Substitutions in an antibody Fv modelled against DNA polymerase III subunit chi

The target is DNA polymerase III subunit chi from Pseudomonadota.

Target sequence (residues cited without a prefix): MTQVDFYILDDKARINRYSLACRLTEKIYHQGRRVFIHTVSADEARHMERLLWTFRQGSFIPHGLLGSADATTTPVIIGSSGDAGEEQDVLINLAPEVPNFFSRFSRVAELIDREPEVKRSGRERFRFYRNRGYPMNTHNIDL

Starting Fv (heavy chain H: and light chain L:, each numbered sequentially): VH: EVQLLESGGGLVQPGGSLRLSCAASGLTRSDDDMTWVRQAPGKGLEWVSGILQAFRDKYYADSVKGRFTISRDNSKNTLYLQMNSLRAEDTAVYYCAKVGVGRTSFDYWGQGTLVTVSS VL: DIQMTQSPSSLSASVGDRVTITCRSSQGIINSLAWYQQKPEKAPQSLIYANNKLQSGVPSRFSGSGSGTDFTLTISNLQPEDFATYYCQQAYGDPYTFGGGTKVEIK

The two are predicted to dock like this:
Amino acid sequence: MTQVDFYILDDKARINRYSLACRLTEKIYHQGRRVFIHTVSADEARHMERLLWTFRQGSFIPHGLLGSADATTTPVIIGSSGDAGEEQDVLINLAPEVPNFFSRFSRVAELIDREPEVKRSGRERFRFYRNRGYPMNTHNIDL
Amino acid sequence: EVQLLESGGGLVQPGGSLRLSCAASGLTRSDDDMTWVRQAPGKGLEWVSGILQAFRDKYYADSVKGRFTISRDNSKNTLYLQMNSLRAEDTAVYYCAKVGVGRTSFDYWGQGTLVTVSS
Amino acid sequence: DIQMTQSPSSLSASVGDRVTITCRSSQGIINSLAWYQQKPEKAPQSLIYANNKLQSGVPSRFSGSGSGTDFTLTISNLQPEDFATYYCQQAYGDPYTFGGGTKVEIK
Repeated sequence: MTQVDFYILDDKARINRYSLACRLTEKIYHQGRRVFIHTVSADEARHMERLLWTFRQGSFIPHGLLGSADATTTPVIIGSSGDAGEEQDVLINLAPEVPNFFSRFSRVAELIDREPEVKRSGRERFRFYRNRGYPMNTHNIDL
Repeated sequence: EVQLLESGGGLVQPGGSLRLSCAASGLTRSDDDMTWVRQAPGKGLEWVSGILQAFRDKYYADSVKGRFTISRDNSKNTLYLQMNSLRAEDTAVYYCAKVGVGRTSFDYWGQGTLVTVSS
Repeated sequence: DIQMTQSPSSLSASVGDRVTITCRSSQGIINSLAWYQQKPEKAPQSLIYANNKLQSGVPSRFSGSGSGTDFTLTISNLQPEDFATYYCQQAYGDPYTFGGGTKVEIK
């Protein structure tokens, strides 16, 4: 059954949810796992693609956009459509809604920062998983 | 093992104030939600107030909104309920409870503390 | 607020009987229904969470069923220690709300 982890940035945190996504992706990649990053728009997906190259000097995480990247050689895939291709390992959700395909994944990471609308939609997503009985953990992040 | 111990109940006149405490021990997770539930003599259970710990959100039943304030001191693992402008209908045993497995039920309860509001 | 209507308000039964208690919510609550047992002068104890899942240590003669708005607690092979008041509770919306309770008396 899908494990759901909420990562909630403290109001004092110096980073946003996109920077957190990069750090979490790096950690998961070094554990030998695959990551699918779900964004609300194609512009946000491209922003994440660029950020993964630049967020930390010397970071070489192979990644690419869904539909462009060869999944057999690319462990981190970024998408913004209603589709995650063949991905089913770790989902990082940056979108305001729970994607329809979430339950195919072994783990979902829900990233919440201090932006009011992100918190509002984050509360809705939290209730979504809780009311359906998914196993949940919460991580309060102070970076 | 989780143990919850309420204190601070007693007799108070209408319009008065009390502060309830719930000391928690044996908690294995810092993100568990904690709540107050009350039971008037001979009556059913009524949820009073709770903290959604993940978001630090505080919630109140309409019957106590504006008069009661919930808070939690994580360093002492203690939940508080500040009760102001007390009324006779607030007379009840007040239980502290913790959210359990699946986050849809209260699996640990304290023994309760009696609050009596009477002239 | 989500209203929880519980019936019957009381019942009497003999040891060995099958007892059924119903709970109805004023709107759909998906998997957010719990059942509690409360003995006289004691705190409530969780029996069932997420509609039909038994809490750890609860005898298998207790079962929960239902979905949406209609839920049932069943006690098979009623035992003397099952004399108690039973409450349903929804955790779908804020505030959480309880049913009015069902007192089970053993003949």

All structures and binding outcomes here come from computation, and none has been measured.

The first mutant is H:R29S/H:Y59M. In CDR-H1, H:Arg29 hydrogen bonds to Asn137 and the backbone of Met136, while H:Tyr59 in CDR-H2 grazes Arg127. The predicted verdict is a loss relative to the starting design. Neither new residue keeps a stable contact, and H:Asp31 loses its hydrogen bond to the Thr138 backbone. Serine is probably too short to reach the target strand, although the methionine may share the cost.

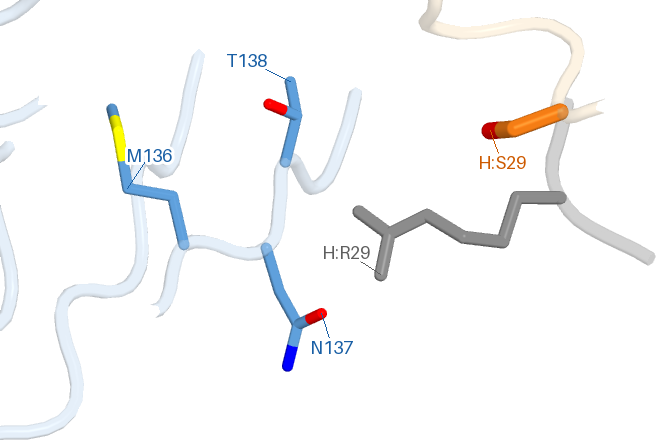
H:R29S beside Met136, Asn137 and Thr138, with the old side chain in gray, the new one in orange and target residues in blue. Throughout, dashed lines are the polar contacts of just the one model drawn; the discussion ignores those that don't recur across predictions.

H:F55Y alters a CDR-H2 phenylalanine that lies against Ile8, Gly122, Arg123 and Phe126, where a target helix meets strand residues. With this substitution in place, the binder is predicted to fall far short of the starting design. No reliable complex emerges. Tyrosine adds only a hydroxyl, which suggests that this largely nonpolar site lacks either room or a hydrogen-bonding partner for it.

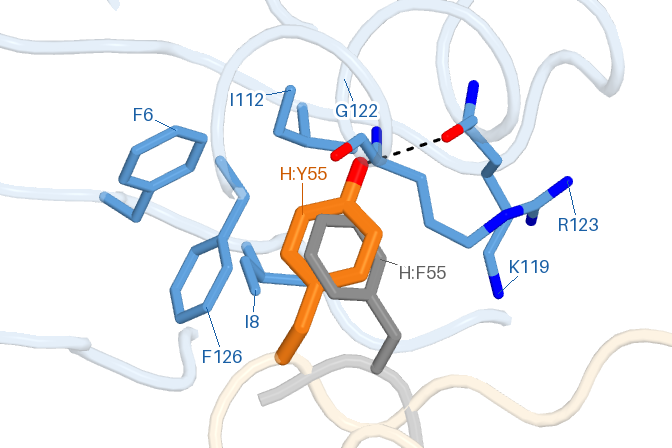
H:F55Y with Phe6, Ile8, Ile112, Lys119, Gly122, Arg123 and Phe126.

L:Y92M replaces the CDR-L3 tyrosine that rests against Asn131. Predicted affinity is greatly diminished compared with the starting design. The binder cannot be placed on the target with confidence. A flexible methionine may be a poor stand-in for a flat ring, either against the asparagine or in supporting the loop.

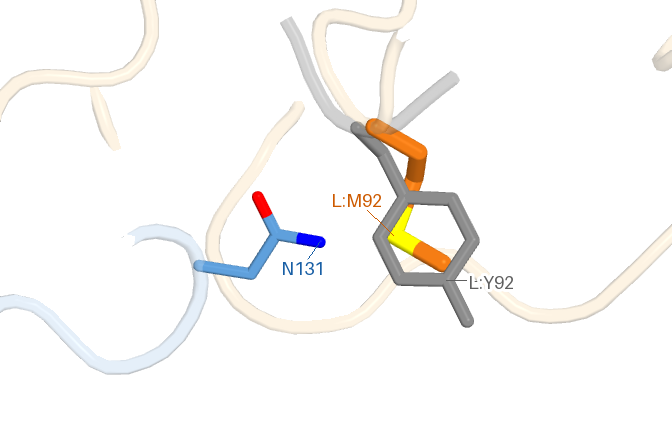
L:Y92M next to Asn131.

H:F55L returns to the phenylalanine that contacts Ile8, Gly122, Arg123 and Phe126. Carrying leucine here, the binder is expected to attach less firmly. The leucine meets Phe6, Ile8, Ile112, Arg123 and Phe126, but the binder shifts. H:Leu52 and H:Tyr59 come against Arg123 and H:Arg56 against Asn140, while the hydrogen bonds from H:Arg29 and the bond from H:Asp31 to the Thr138 backbone disappear. Leucine seems to suit the site's nonpolar character without reproducing the fit of the ring. The starting sequence remains the best design so far.

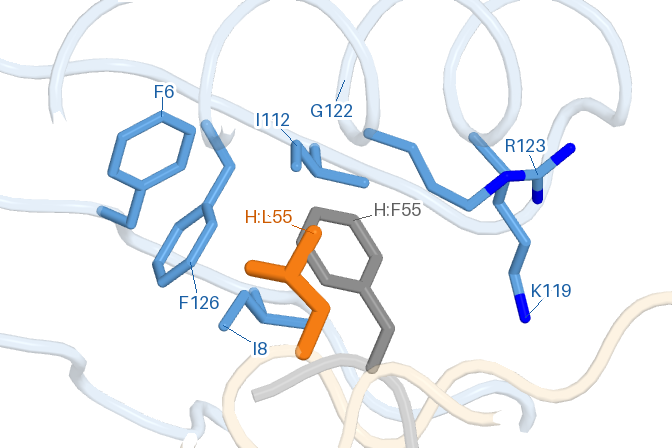
H:F55L among Phe6, Ile8, Ile112, Lys119, Gly122, Arg123 and Phe126.

L:D94P/L:Y96F changes two polar contacts in CDR-L3, the salt bridge from L:Asp94 to Arg127 and the hydrogen bond from L:Tyr96 to Arg130. In the model, the pair amounts to a loss. Proline makes no lasting contact, phenylalanine only brushes Arg130, and H:Leu52 no longer packs against Phe126. Removing both a carboxylate and a hydroxyl plausibly leaves these arginines short of partners, but the two effects cannot be separated.

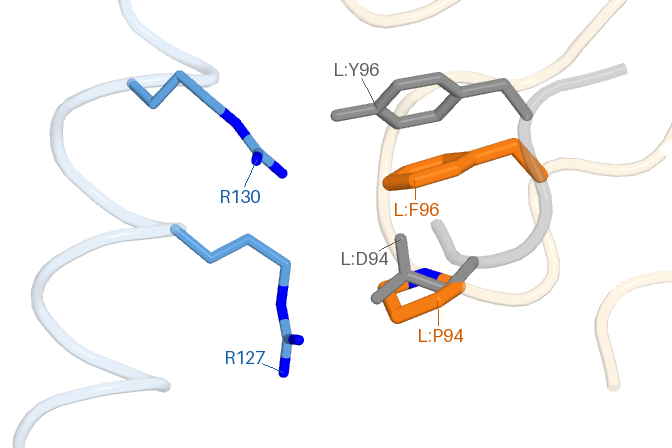
L:D94P and L:Y96F facing Arg127 and Arg130.

L:S32A removes the hydroxyl from a CDR-L1 serine that hydrogen bonds to Asn131. With alanine in place, the binder is predicted to outbind the starting design, and this mutant becomes the best design so far. L:Ala32 packs against Asn131 and forms a backbone-to-backbone hydrogen bond with it. L:Ile30 also closes on Asn131, and H:Arg103 on Phe126. Closer packing appears to outweigh the lost serine bond. The gain comes even though H:Arg29 loses its hydrogen bonds and H:Asp31 releases the Thr138 backbone, so those bonds seem dispensable here.

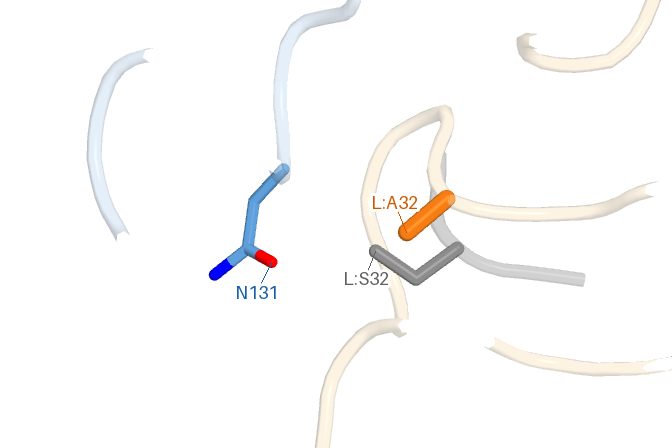
L:S32A beside Asn131.

L:A32T/L:Y96R is built on that design, in which L:Ala32 has packing and backbone contacts with Asn131, and L:Tyr96 both packs against and hydrogen bonds to Arg130. Predicted affinity improves again, and both substitutions are carried forward. Threonine keeps the packing on Asn131, though the backbone bonds to it from positions L:31 and L:32 are lost, as are the contacts of H:Arg103 with Phe126 and L:Ile30 with Arg132. The CDR-H1 hydrogen bonds to Met136, Asn137 and the Thr138 backbone return. L:Arg96 sits near Arg130, a like-charge pairing that would ordinarily be unfavorable. The local contacts do not explain the gain, and neither substitution can be credited alone.

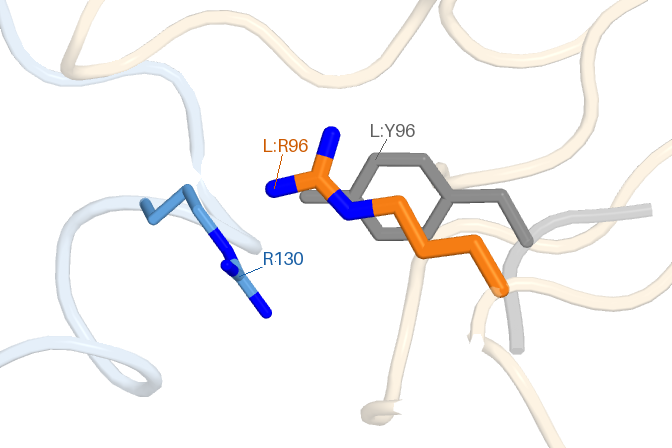
L:Y96R near Arg130.

H:T104E/L:Y92I combines a change in CDR-H3, where H:Thr104 lightly touches Arg130, with replacement of L:Tyr92, which packs against Asn131 and hydrogen bonds to it through the backbone. Carrying both, the binder is expected to attach far less firmly than the best design so far. The model finds no dependable binding arrangement. Glutamate might seem a natural partner for Arg130, but its effect is obscured by the second change. As with L:Y92M, removal of the aromatic ring is a plausible cause.

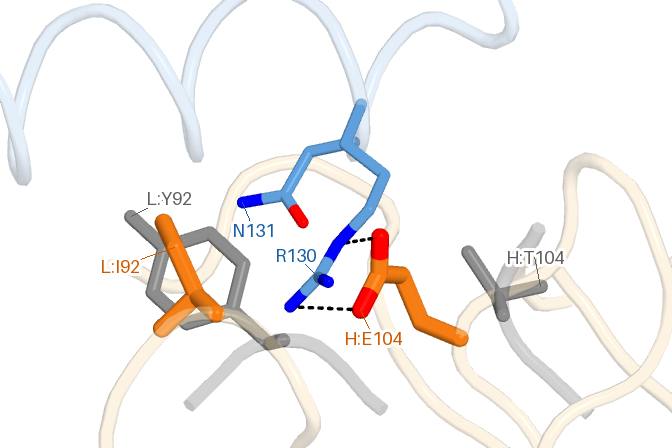
L:Y92I and H:T104E with Arg130 and Asn131.

H:L52I/L:D94Q alters a CDR-H2 leucine that packs against Phe126 and the aspartate that now forms salt bridges with both Arg127 and Arg130. The computed result is a large loss. Isoleucine merely skims Phe126 and Arg130, and glutamine retains only a faint contact with Arg130. A neutral amide cannot replace the charge pairing, and moving the leucine's branch point may spoil its fit. Either change or both could be responsible.

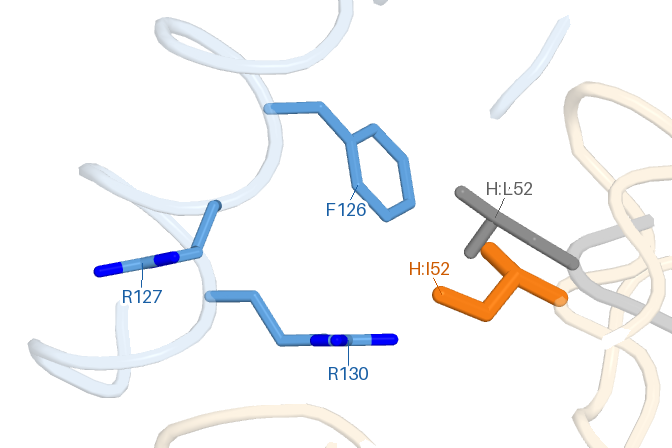
H:L52I with Phe126, Arg127 and Arg130.

L:I30Y/L:T32A acts on CDR-L1, where L:Ile30 is in marginal contact with Asn131 and Arg132, and L:Thr32 packs against Asn131. With these substitutions, the binder is predicted to perform far below the best design so far. The tyrosine packs against Arg132 and hydrogen bonds to it, but the alanine scarcely reaches Asn131. On the heavy chain, H:Asp31 loses a hydrogen bond to Thr138 and H:Phe55 loses a contact it had acquired with Ile112. The new interaction with Arg132 apparently does not make up for the loosening elsewhere.

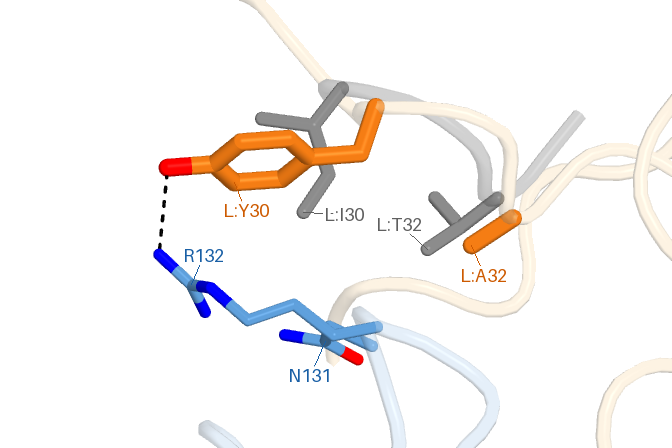
L:I30Y and L:T32A beside Asn131 and Arg132.

L:I30Y alone replaces the same isoleucine at the fringe of Asn131 and Arg132 while keeping L:Thr32. Predicted affinity is diminished, though less than in the double mutant. This time the tyrosine holds no persistent target contact, so its bulk seems to bring no dependable benefit. Comparing the two mutants suggests that threonine serves better than alanine at L:32, at least alongside L:Tyr30.

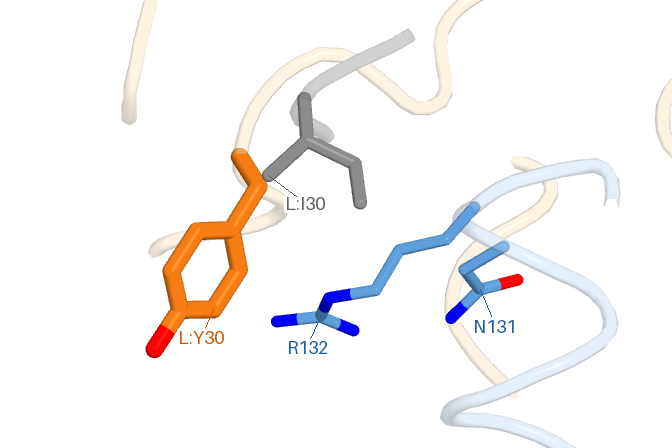
L:I30Y near Asn131 and Arg132.

H:G102R/L:Y92F changes a CDR-H3 glycine that lies loosely by Arg130, Tyr134 and Met136, together with the tyrosine that packs and bonds at Asn131. Carrying this pair, the binder is expected to attach about as firmly as the best design so far, which is retained. The arginine only grazes Arg130, while phenylalanine preserves both the packing and the backbone hydrogen bond to Asn131. Set beside the methionine and isoleucine mutants, this suggests that the ring matters at L:92 and the hydroxyl much less.

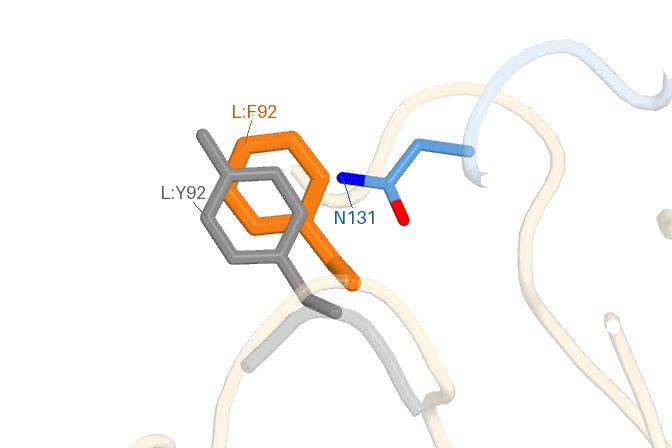
L:Y92F against Asn131.

H:R29Y/H:F55N replaces the arginine bonded to Met136 and Asn137 and the phenylalanine seated among Ile8, Ile112, Gly122, Arg123 and Phe126. The modelled verdict is a large loss, with no trustworthy structure for the complex. A small, polar asparagine would be poorly matched to the nonpolar site, in keeping with the other H:55 mutants, although H:R29Y may also contribute.

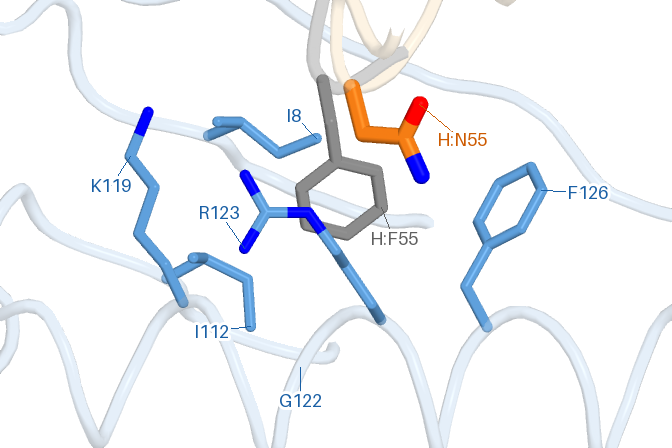
H:F55N, laid onto the earlier design's pose, with Ile8, Ile112, Lys119, Gly122, Arg123 and Phe126.

L:A91G removes a methyl group from a CDR-L3 residue that has only slight contact with Arg130 and Asn131. With glycine in place, the binder is predicted to outbind the best design so far, and the substitution is kept. The glycine's own contacts are just as slight, but L:Ile30 regains its packing against Arg132. The benefit may be indirect, with extra room or backbone freedom letting the light-chain loops settle against the helix.

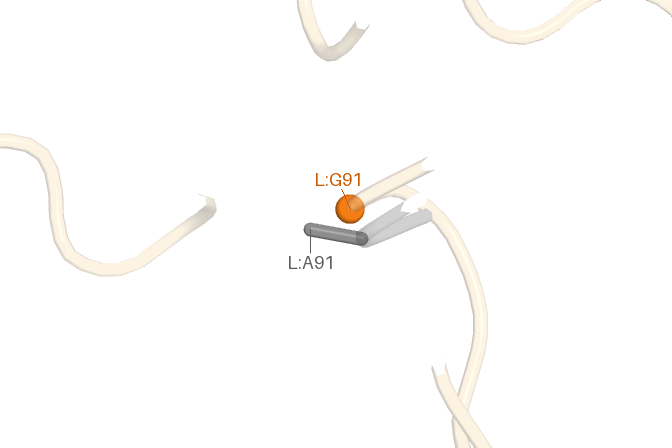
Close-up of L:A91G, with no target residue near enough to be drawn.

L:N31K changes a CDR-L1 asparagine that has no consistent target contact in the current design. Predicted affinity is essentially unchanged, and the substitution is not adopted. The lysine only brushes Asn131, so this position probably lies too far toward the edge of the interface for the added charge to matter much.

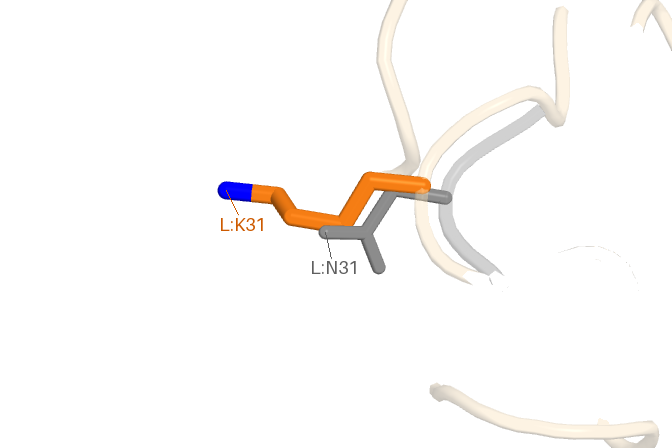
Close-up of L:N31K, which has no target residue within drawing range.

H:A54T/H:R56T alters the CDR-H2 residues flanking H:Phe55. H:Ala54 packs against Phe126 and Thr138, and H:Arg56 lies at the edge of Asn140. Carrying both threonines, the binder is expected to attach much less firmly. Its position on the target becomes uncertain. A branched side chain may crowd the space that alanine occupies, but a role for the lost arginine cannot be excluded.

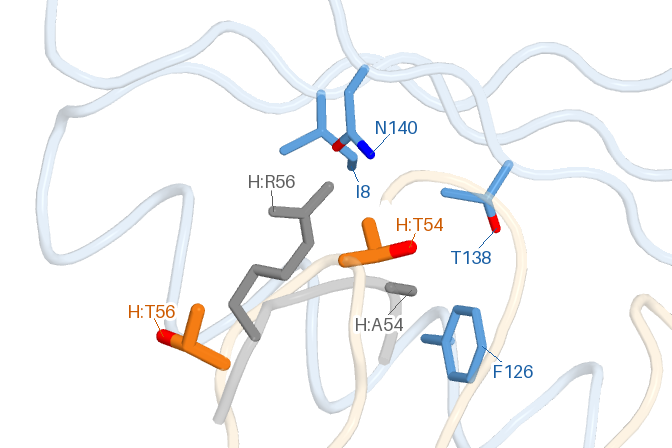
H:A54T and H:R56T with Ile8, Phe126, Thr138 and Asn140.

The best design overall carries L:S32T/L:A91G/L:Y96R and is predicted to bind far better than the starting design, with a confidently modelled interface.

Final sequence: VH: EVQLLESGGGLVQPGGSLRLSCAASGLTRSDDDMTWVRQAPGKGLEWVSGILQAFRDKYYADSVKGRFTISRDNSKNTLYLQMNSLRAEDTAVYYCAKVGVGRTSFDYWGQGTLVTVSS VL: DIQMTQSPSSLSASVGDRVTITCRSSQGIINTLAWYQQKPEKAPQSLIYANNKLQSGVPSRFSGSGSGTDFTLTISNLQPEDFATYYCQQGYGDPRTFGGGTKVEIK

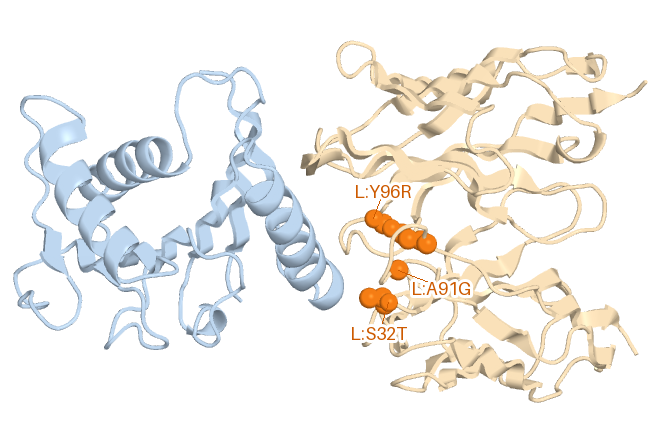
The whole final complex, with the target in pale blue, the binder in pale orange and side chains that differ from the start as orange spheres.

The predictions favor a binder that covers the nonpolar patch around Ile8, Gly122 and Phe126 with phenylalanine at H:55, supported by leucine at H:52 and a small alanine at H:54. Along the helix, they favor aspartate at L:94 to pair with Arg127 and Arg130, while H:Asp57 forms a salt bridge with Arg123. Asn131 is best served by an aromatic ring at L:92 and a compact residue, preferably threonine, at L:32, with isoleucine at L:30 and glycine at L:91 nearby. The preferences at H:52, H:54 and L:94 rest only on double mutants, and L:Arg96 is retained without evidence that it helps by itself.

In the final model, H:Asp31 and H:Arg103 hold Thr138 and Met136, and H:Tyr59 hydrogen bonds to Arg127, whereas the H:Arg29 bonds come and go among the improved designs. The predictions argue against polar groups or a smaller side chain at H:55, nonaromatic residues at L:92, loss of the charge at L:94, and tyrosine at L:30.